# Designing a minibinder against D-ribose pyranase

This site on D-ribose pyranase from Pseudomonadota poses a problem of mixed chemistry. Aromatic rings, prolines and leucines lie among charged side chains and exposed loop backbone, so a binder must cover nonpolar surface without stranding polar groups.

Target sequence: MKKTLLLNSALSRIVAEAGHGDLICVADTGLPIPAGPERIDLSVSPSLPSTLQLLNALSSELCVESITYAHELDLDSGQQTRLLSAISQGWSHALAADADTLPHEQFKQLTRQCKAIIRTGDFTPYYNVILRCGVPF

Starting design, a 65-residue minibinder: VPSAAERRAQREAVFAAYYFSHMRLARRIKDPELRREEEEKAELFRSYQADNPDADPYEFAQLVN

In silico complex, binder last:
């Protein structure tokens, strides 16, 4: 039996395979997913799972050195605050404070470089995060 | 097994969920031009469904977003 919050076998494999500097995207239901990255569709139903639930599970096993999200999320300060709070609680205050932003169109271009893109059931607009993998040492 | 009418209602519910998610965001936007852009995105979900009653709403969302 796995000891952490991260139970999903495909995600557990991706975390084990991830190298320093690899990009992993956690995406809302509507984000276009290009050819290239591994598409991991975990959506079950609307809001299931949410972006925040996925981030919480990943934080139990994945080393992250920076995050990027679309600055259009700044238009929804309540959701932006919940995203950054989840990053702070799951990883660190410094990681949340140092979060990078891109215009959504540039964010979509960056997703082409991802190792994997994890699709959630989250309907919240712009609720996508790219995690840059760090090292545990 | 859901009927044809039930499947249509399910598709309509998902299109509506996208419409209201984008409209909810639009209502929080103070800049009138950015608000209009978000409202137009929301209206794409409503208008596309009207013209395409058998469309897959998740596939359409990936074209719009």

All structures and binding outcomes described here were computed, and none was measured. At each step, the best binder so far, called the working design, was mutated and compared with the resulting variant.

## The aromatic loop and its surroundings

Step 1, Tyr58Val, was predicted to impair binding. Tyr58, in the binder's third helix, had rested against target Phe123, and the variant could not be placed reliably. Valine was probably too short to replace the ring.

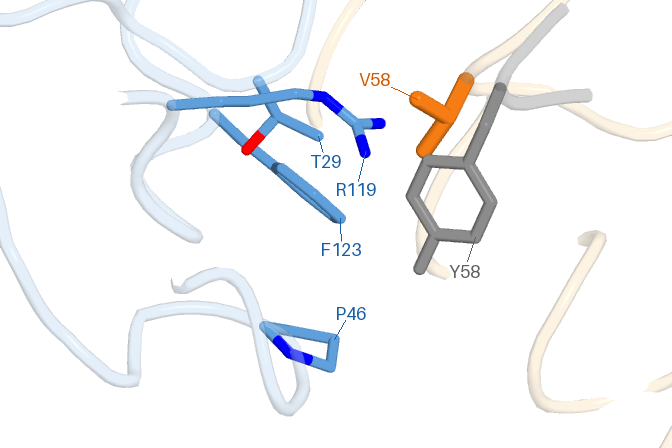
Tyr58Val near target Thr29, Arg119 and Phe123, with the old side chain gray, the new one orange and target residues blue. These views use one predicted model apiece and draw its polar contacts as dashes; only those that persist from model to model count as bonds in the text.

Step 2 combined Tyr18Phe, Glu38Asp and Asn65Ser, for a predicted loss. The original side chains of Tyr18 and Glu38 had hydrogen-bonded to target Thr29 and Tyr126, respectively, and the backbone of Asn65 to target His104 and Lys108. The binding mode became uncertain, and no single mutation could be blamed.

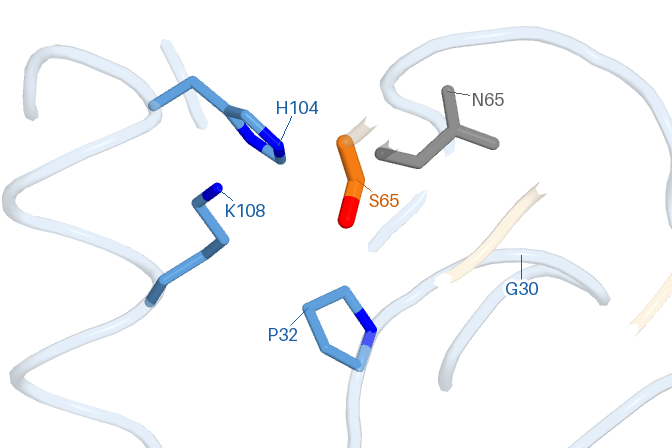
Asn65Ser near target Gly30, Pro32, His104 and Lys108, with the variant overlaid on the earlier pose.

His22Ser, in step 3, was expected to give a weaker binder. The histidine, in the first helix, had lain against target Pro125. No dependable pose emerged with serine, which presumably covered too little of the proline.

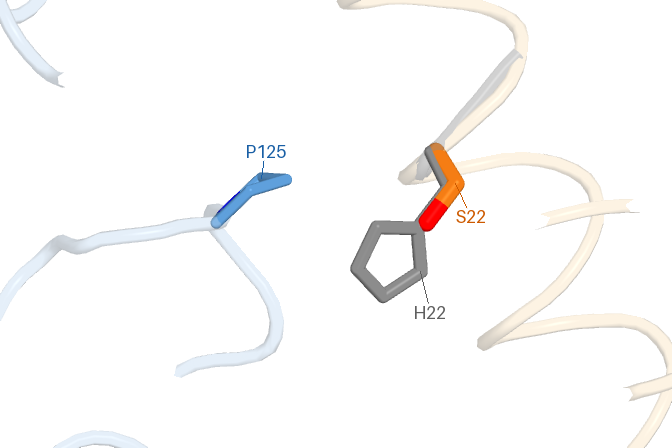
His22Ser beside target Pro125.

In step 4, Ala17Gly was predicted to impair binding. The alanine methyl had touched target Phe123. Glycine removes that group and tends to loosen helices, either of which might explain why the variant found no clear placement.

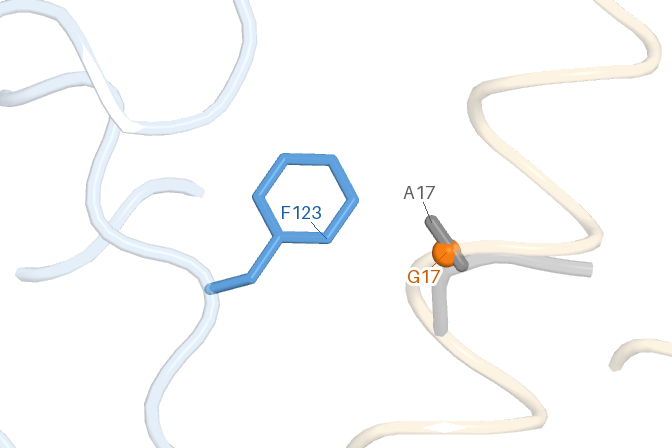
Ala17Gly beside target Phe123.

Step 5 paired Glu38Val with Gln62Phe and brought a predicted loss. Valine could not reproduce the hydrogen bond from the binder's second helix to target Tyr126, while phenylalanine added bulk where Gln62 had only grazed the target's Gly30–Pro32 loop. The complex was too uncertain to interpret, and the starting sequence remained the working design.

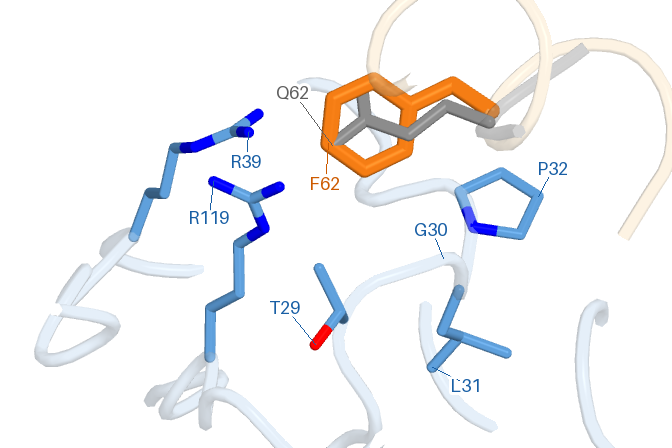
Gln62Phe near target Gly30, Leu31, Pro32 and Arg119.

## Contacts along the first helix

Step 6, Tyr18Phe alone, was predicted to improve binding and was carried forward. The ring gave up its hydrogen bond to target Thr29, kept its contact with Phe123 and reached Gly30, while binder Tyr58 settled against Thr29. The hydroxyl thus appeared dispensable, suggesting that the loss in step 2 involved the other mutations.

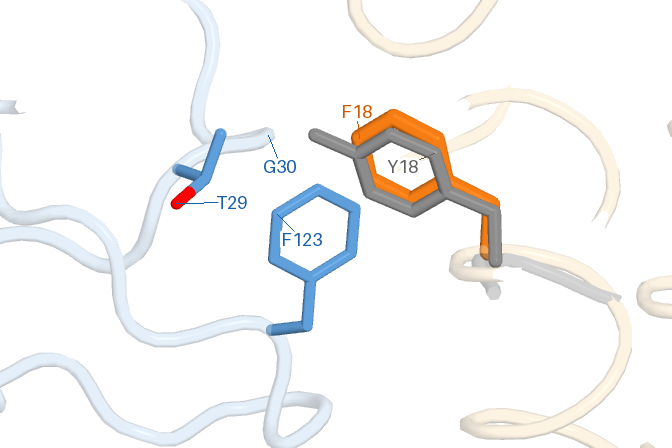
Tyr18Phe among target Thr29, Gly30 and Phe123.

Leu25Ala, in step 7, produced a large predicted loss. The leucine had spanned target Leu75, Asp76, Pro125 and Tyr126. Alanine probably left this patch unfilled, and the model no longer settled on a pose.

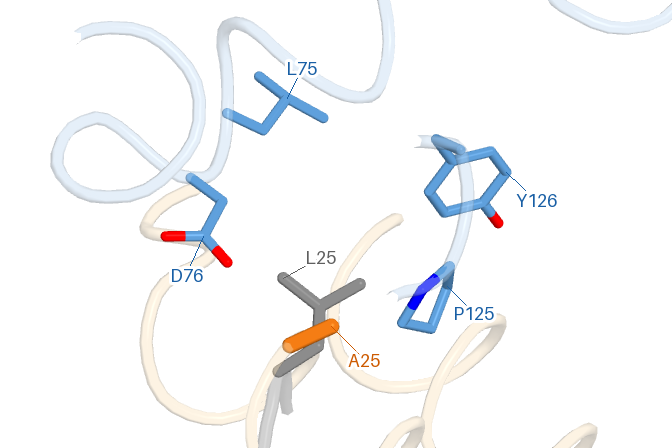
Leu25Ala facing target Leu75, Asp76, Pro125 and Tyr126.

Step 8 introduced Leu25Phe and Gln62Arg, a predicted gain, and both were kept. Phe25 met target Leu73 in place of Leu75 and retained the leucine's other partners. Where Gln62 had touched target Pro32, Arg62 also lay along Gly30 and Arg119 and hydrogen-bonded to the Thr29 backbone. Fuller packing and the new bond may have outweighed repulsion between the arginines, but the mutations' contributions were not separated.

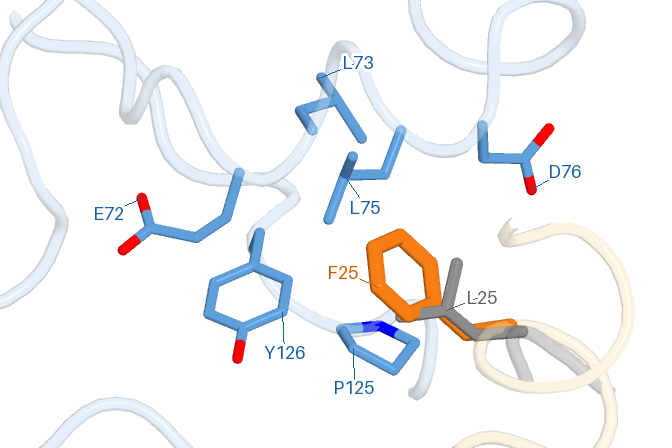
Leu25Phe among target Leu73, Leu75, Asp76, Pro125 and Tyr126.

In step 9, Val14Ile, His22Trp and Met23Arg left predicted binding essentially unchanged and were not adopted. Ile14 touched target Phe123 as valine had, Trp22 extended from target Pro125 to Tyr126, and position 23 made no lasting contact with either side chain. Any benefit may have been offset as binder Tyr58 left target Phe123 and binder Arg62 lost its hydrogen bond.

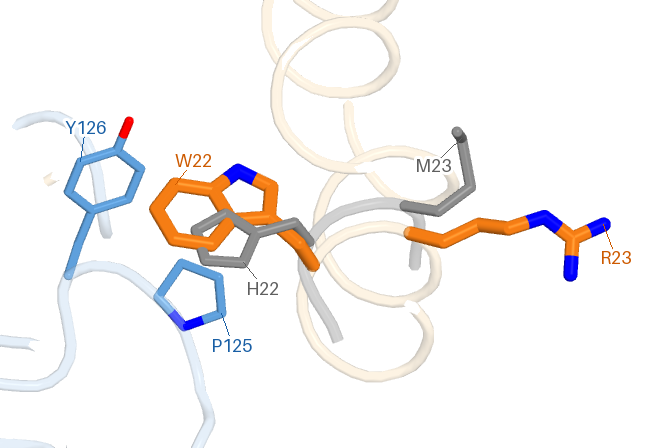
His22Trp and Met23Arg, shown with target Pro125 and Tyr126.

Step 10, Ala17Lys, was expected to give a much weaker binder. A long, charged side chain replaced the methyl beside target Phe123, and no reliable complex was obtained to show why this mattered.

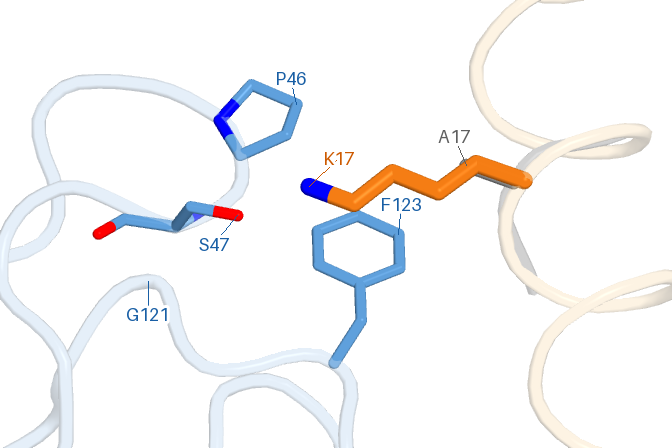
Ala17Lys near target Pro46, Ser47 and Phe123, with the variant overlaid on the earlier pose.

Step 11 combined Ala17Lys, His22Trp and Glu38Arg. It was predicted to improve binding greatly and became the working design. Lys17 packed against target Pro46 as well as Phe123, and Trp22 covered target Pro125 and Tyr126. Arg38 hydrogen-bonded to Tyr126, as the glutamate had, although binder Lys41 lost its own bond to that residue. Binder Phe25 also reached target Leu75, and binder Asn65 engaged target Gly30 and Pro32.

Lys17 alone had been strongly unfavorable, and Trp22 had belonged to a neutral set. The gain therefore seemed to depend on the combination, though Arg38 was never tested alone.

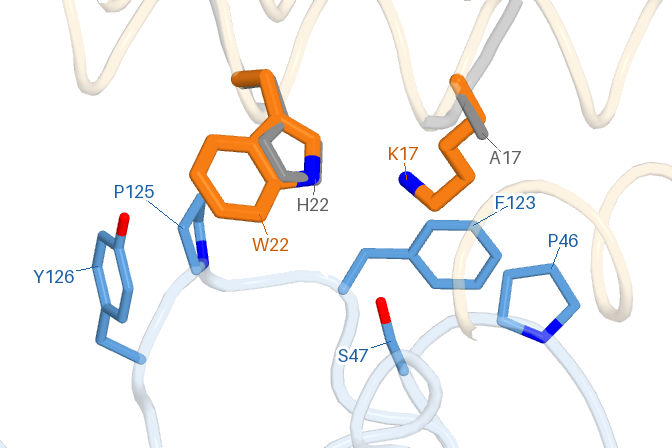
Ala17Lys and His22Trp against target Pro46, Phe123, Pro125 and Tyr126.

In step 12, Phe25Ile gave a large predicted loss. Isoleucine touched the same target residues, so contact partners alone did not explain the result. Its smaller, branched shape may have fitted less well. Nearby, binder Ser21 moved from target Phe123 to Pro125, and the salt bridge to target Asp76 passed from binder Arg28 to Arg24.

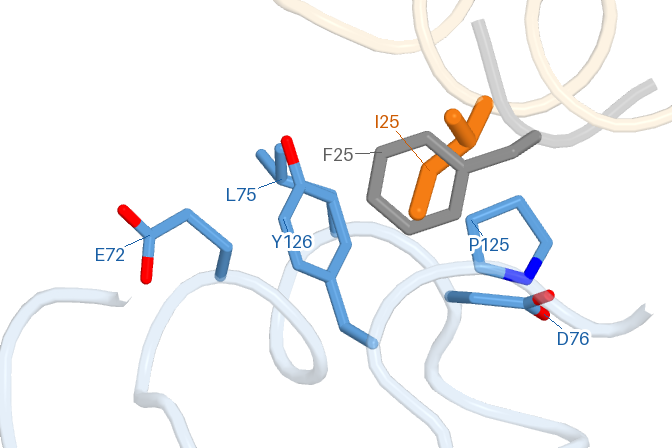
Phe25Ile facing target Leu75, Asp76, Pro125 and Tyr126.

Step 13, the reversion Phe18Tyr, made little predicted difference, and Phe18 was retained. Tyrosine restored the hydrogen bond to target Thr29 and stayed against Phe123. The advantage of phenylalanine in step 6 apparently depended on the surrounding sequence.

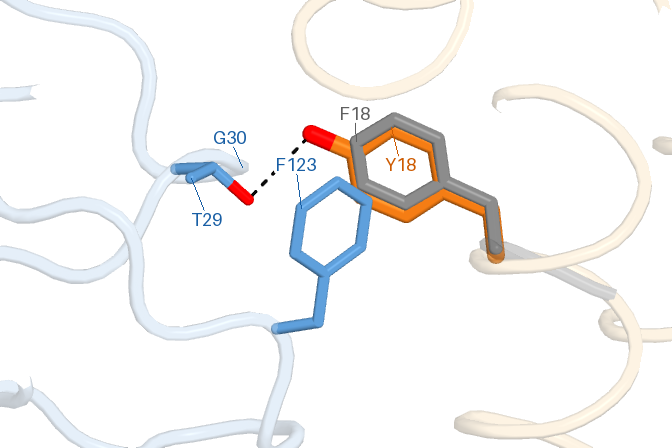
Phe18Tyr among target Thr29, Gly30 and Phe123.

Phe25Leu and Lys41Leu, in step 14, were predicted to impair binding severely. They removed the ring spanning target Leu75 and Pro125 and a charge at the edge of target Tyr126, leaving the pose unresolved. Leucine had served at position 25 in earlier designs, so the altered surroundings or Leu41 may have contributed.

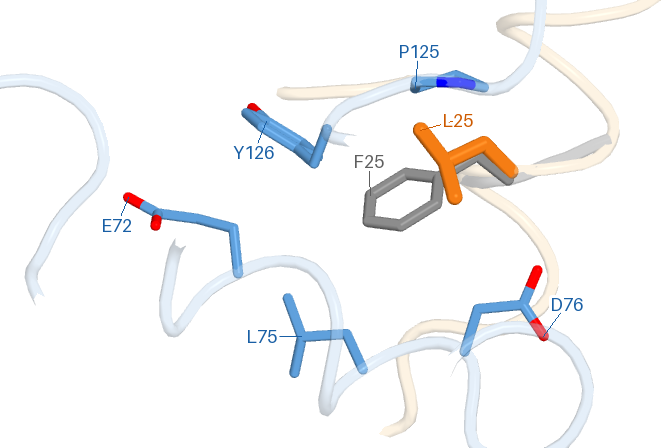
Phe25Leu near target Leu75, Asp76, Pro125 and Tyr126, with the variant overlaid on the earlier pose.

## The third helix and the margins of the site

Step 15 brought together Lys17Gln, Ala61Leu and Arg62Gln, and was expected to yield a weaker binder. Gln17 preserved the lysine's contacts, and Leu61 pressed on target Gly30, which alanine had only brushed. Gln62, however, lost the bond to the target's Thr29 backbone and merely skimmed Pro32. Binder Val14 and Tyr58 also left target Phe123. A new hydrogen bond from Tyr58 to target Arg119 apparently did not compensate.

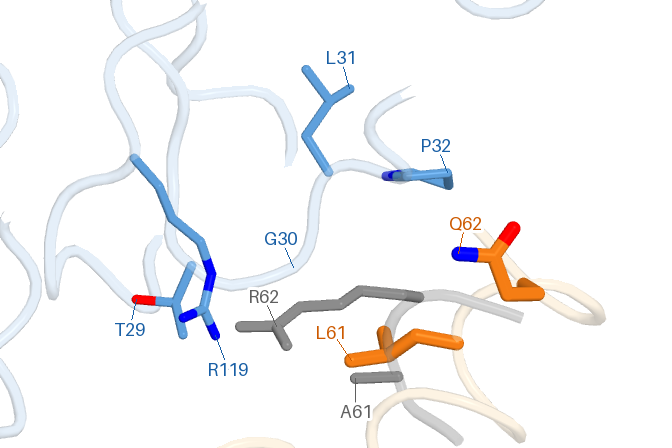
Arg62Gln and Ala61Leu beside target Thr29, Gly30, Pro32 and Arg119.

Step 16, Tyr58Ile with Arg62Lys, was a predicted loss. Ile58 lacked the tyrosine's contact with target Phe123 and only grazed Thr29 and Arg119. Of the arginine's partners, Lys62 kept just target Pro32. Positive charge alone thus seemed insufficient to reproduce the arginine's contacts, although either mutation could have caused the loss.

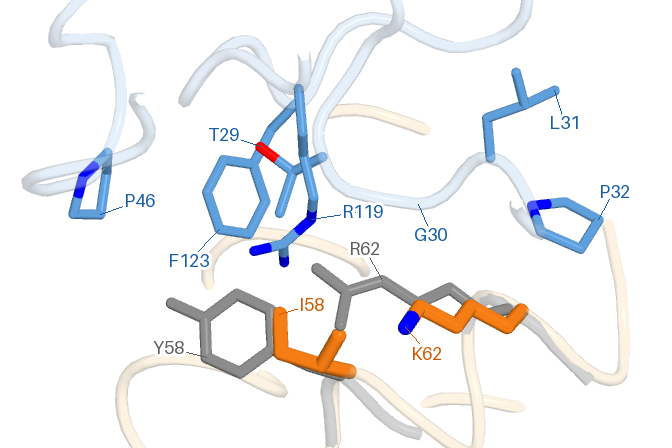
Arg62Lys and Tyr58Ile near target Thr29, Pro32, Arg119 and Phe123.

In step 17, Phe25Met, Arg28Gly and Ile29Arg were expected to make a far weaker binder. Together they removed the ring at position 25, the salt bridge to target Asp76 and the nonpolar contact with target Leu75. The binder shifted, and none of the new residues held a persistent contact. These neighbors had probably anchored that end of the helix.

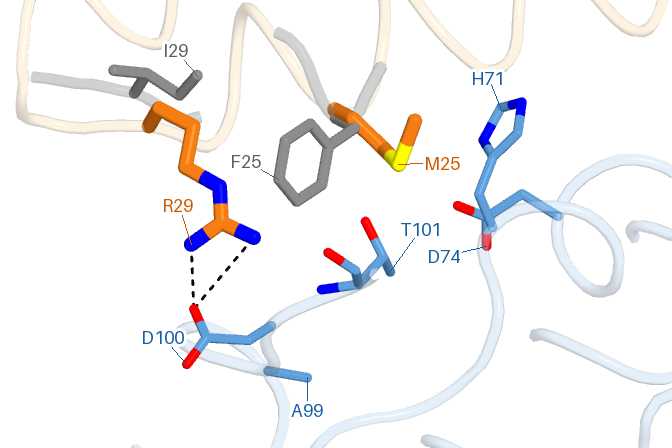
Phe25Met and Ile29Arg, shown with target His71, Asp74 and Asp100, with the old binder overlaid on the new pose.

## The complete interface

The best design was that of step 11, carrying Ala17Lys, Tyr18Phe, His22Trp, Leu25Phe, Glu38Arg and Gln62Arg. Its interface was modelled with confidence, and it was predicted to bind far better than the starting design.

Final sequence: VPSAAERRAQREAVFAKFYFSWMRFARRIKDPELRREREEKAELFRSYQADNPDADPYEFARLVN

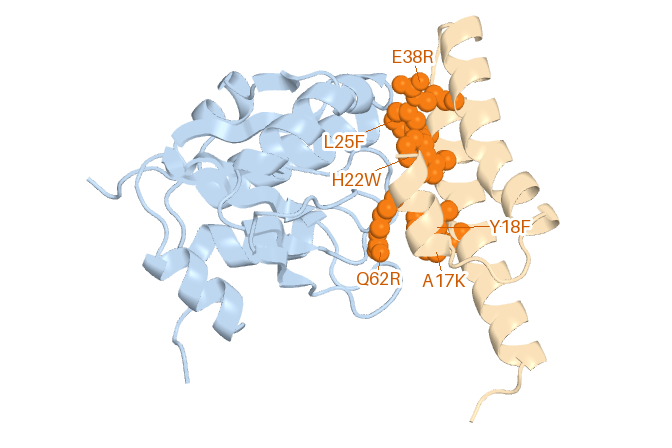
The final complex, with the target pale blue, the binder pale orange and side chains that differ from the start as orange spheres.

The predictions favored broad coverage of the target's Phe123–Tyr126 loop. Around target Phe123, this meant aromatic rings at binder positions 18 (phenylalanine or tyrosine) and 58, supported by Val14 and Ser21. Over target Pro125 and Tyr126, it meant a ring at position 22 and phenylalanine at 25, which also reached target Leu75 alongside binder Ile29. Lys17 was favored only in the company of Trp22 and Arg38.

Around this core, the favored polar contacts ran from binder Arg28 to target Asp76, from Arg38 to target Tyr126, from Arg62 to the target's Thr29 backbone, and from Asn65 to target Gly30, His104 and Lys108. Most of these were altered only in combination, so their individual worth remained uncertain. The predictions argued against glycine at 17, serine at 22, small or β-branched side chains at 25 and 58, and stripping the contacts from the end of the first helix.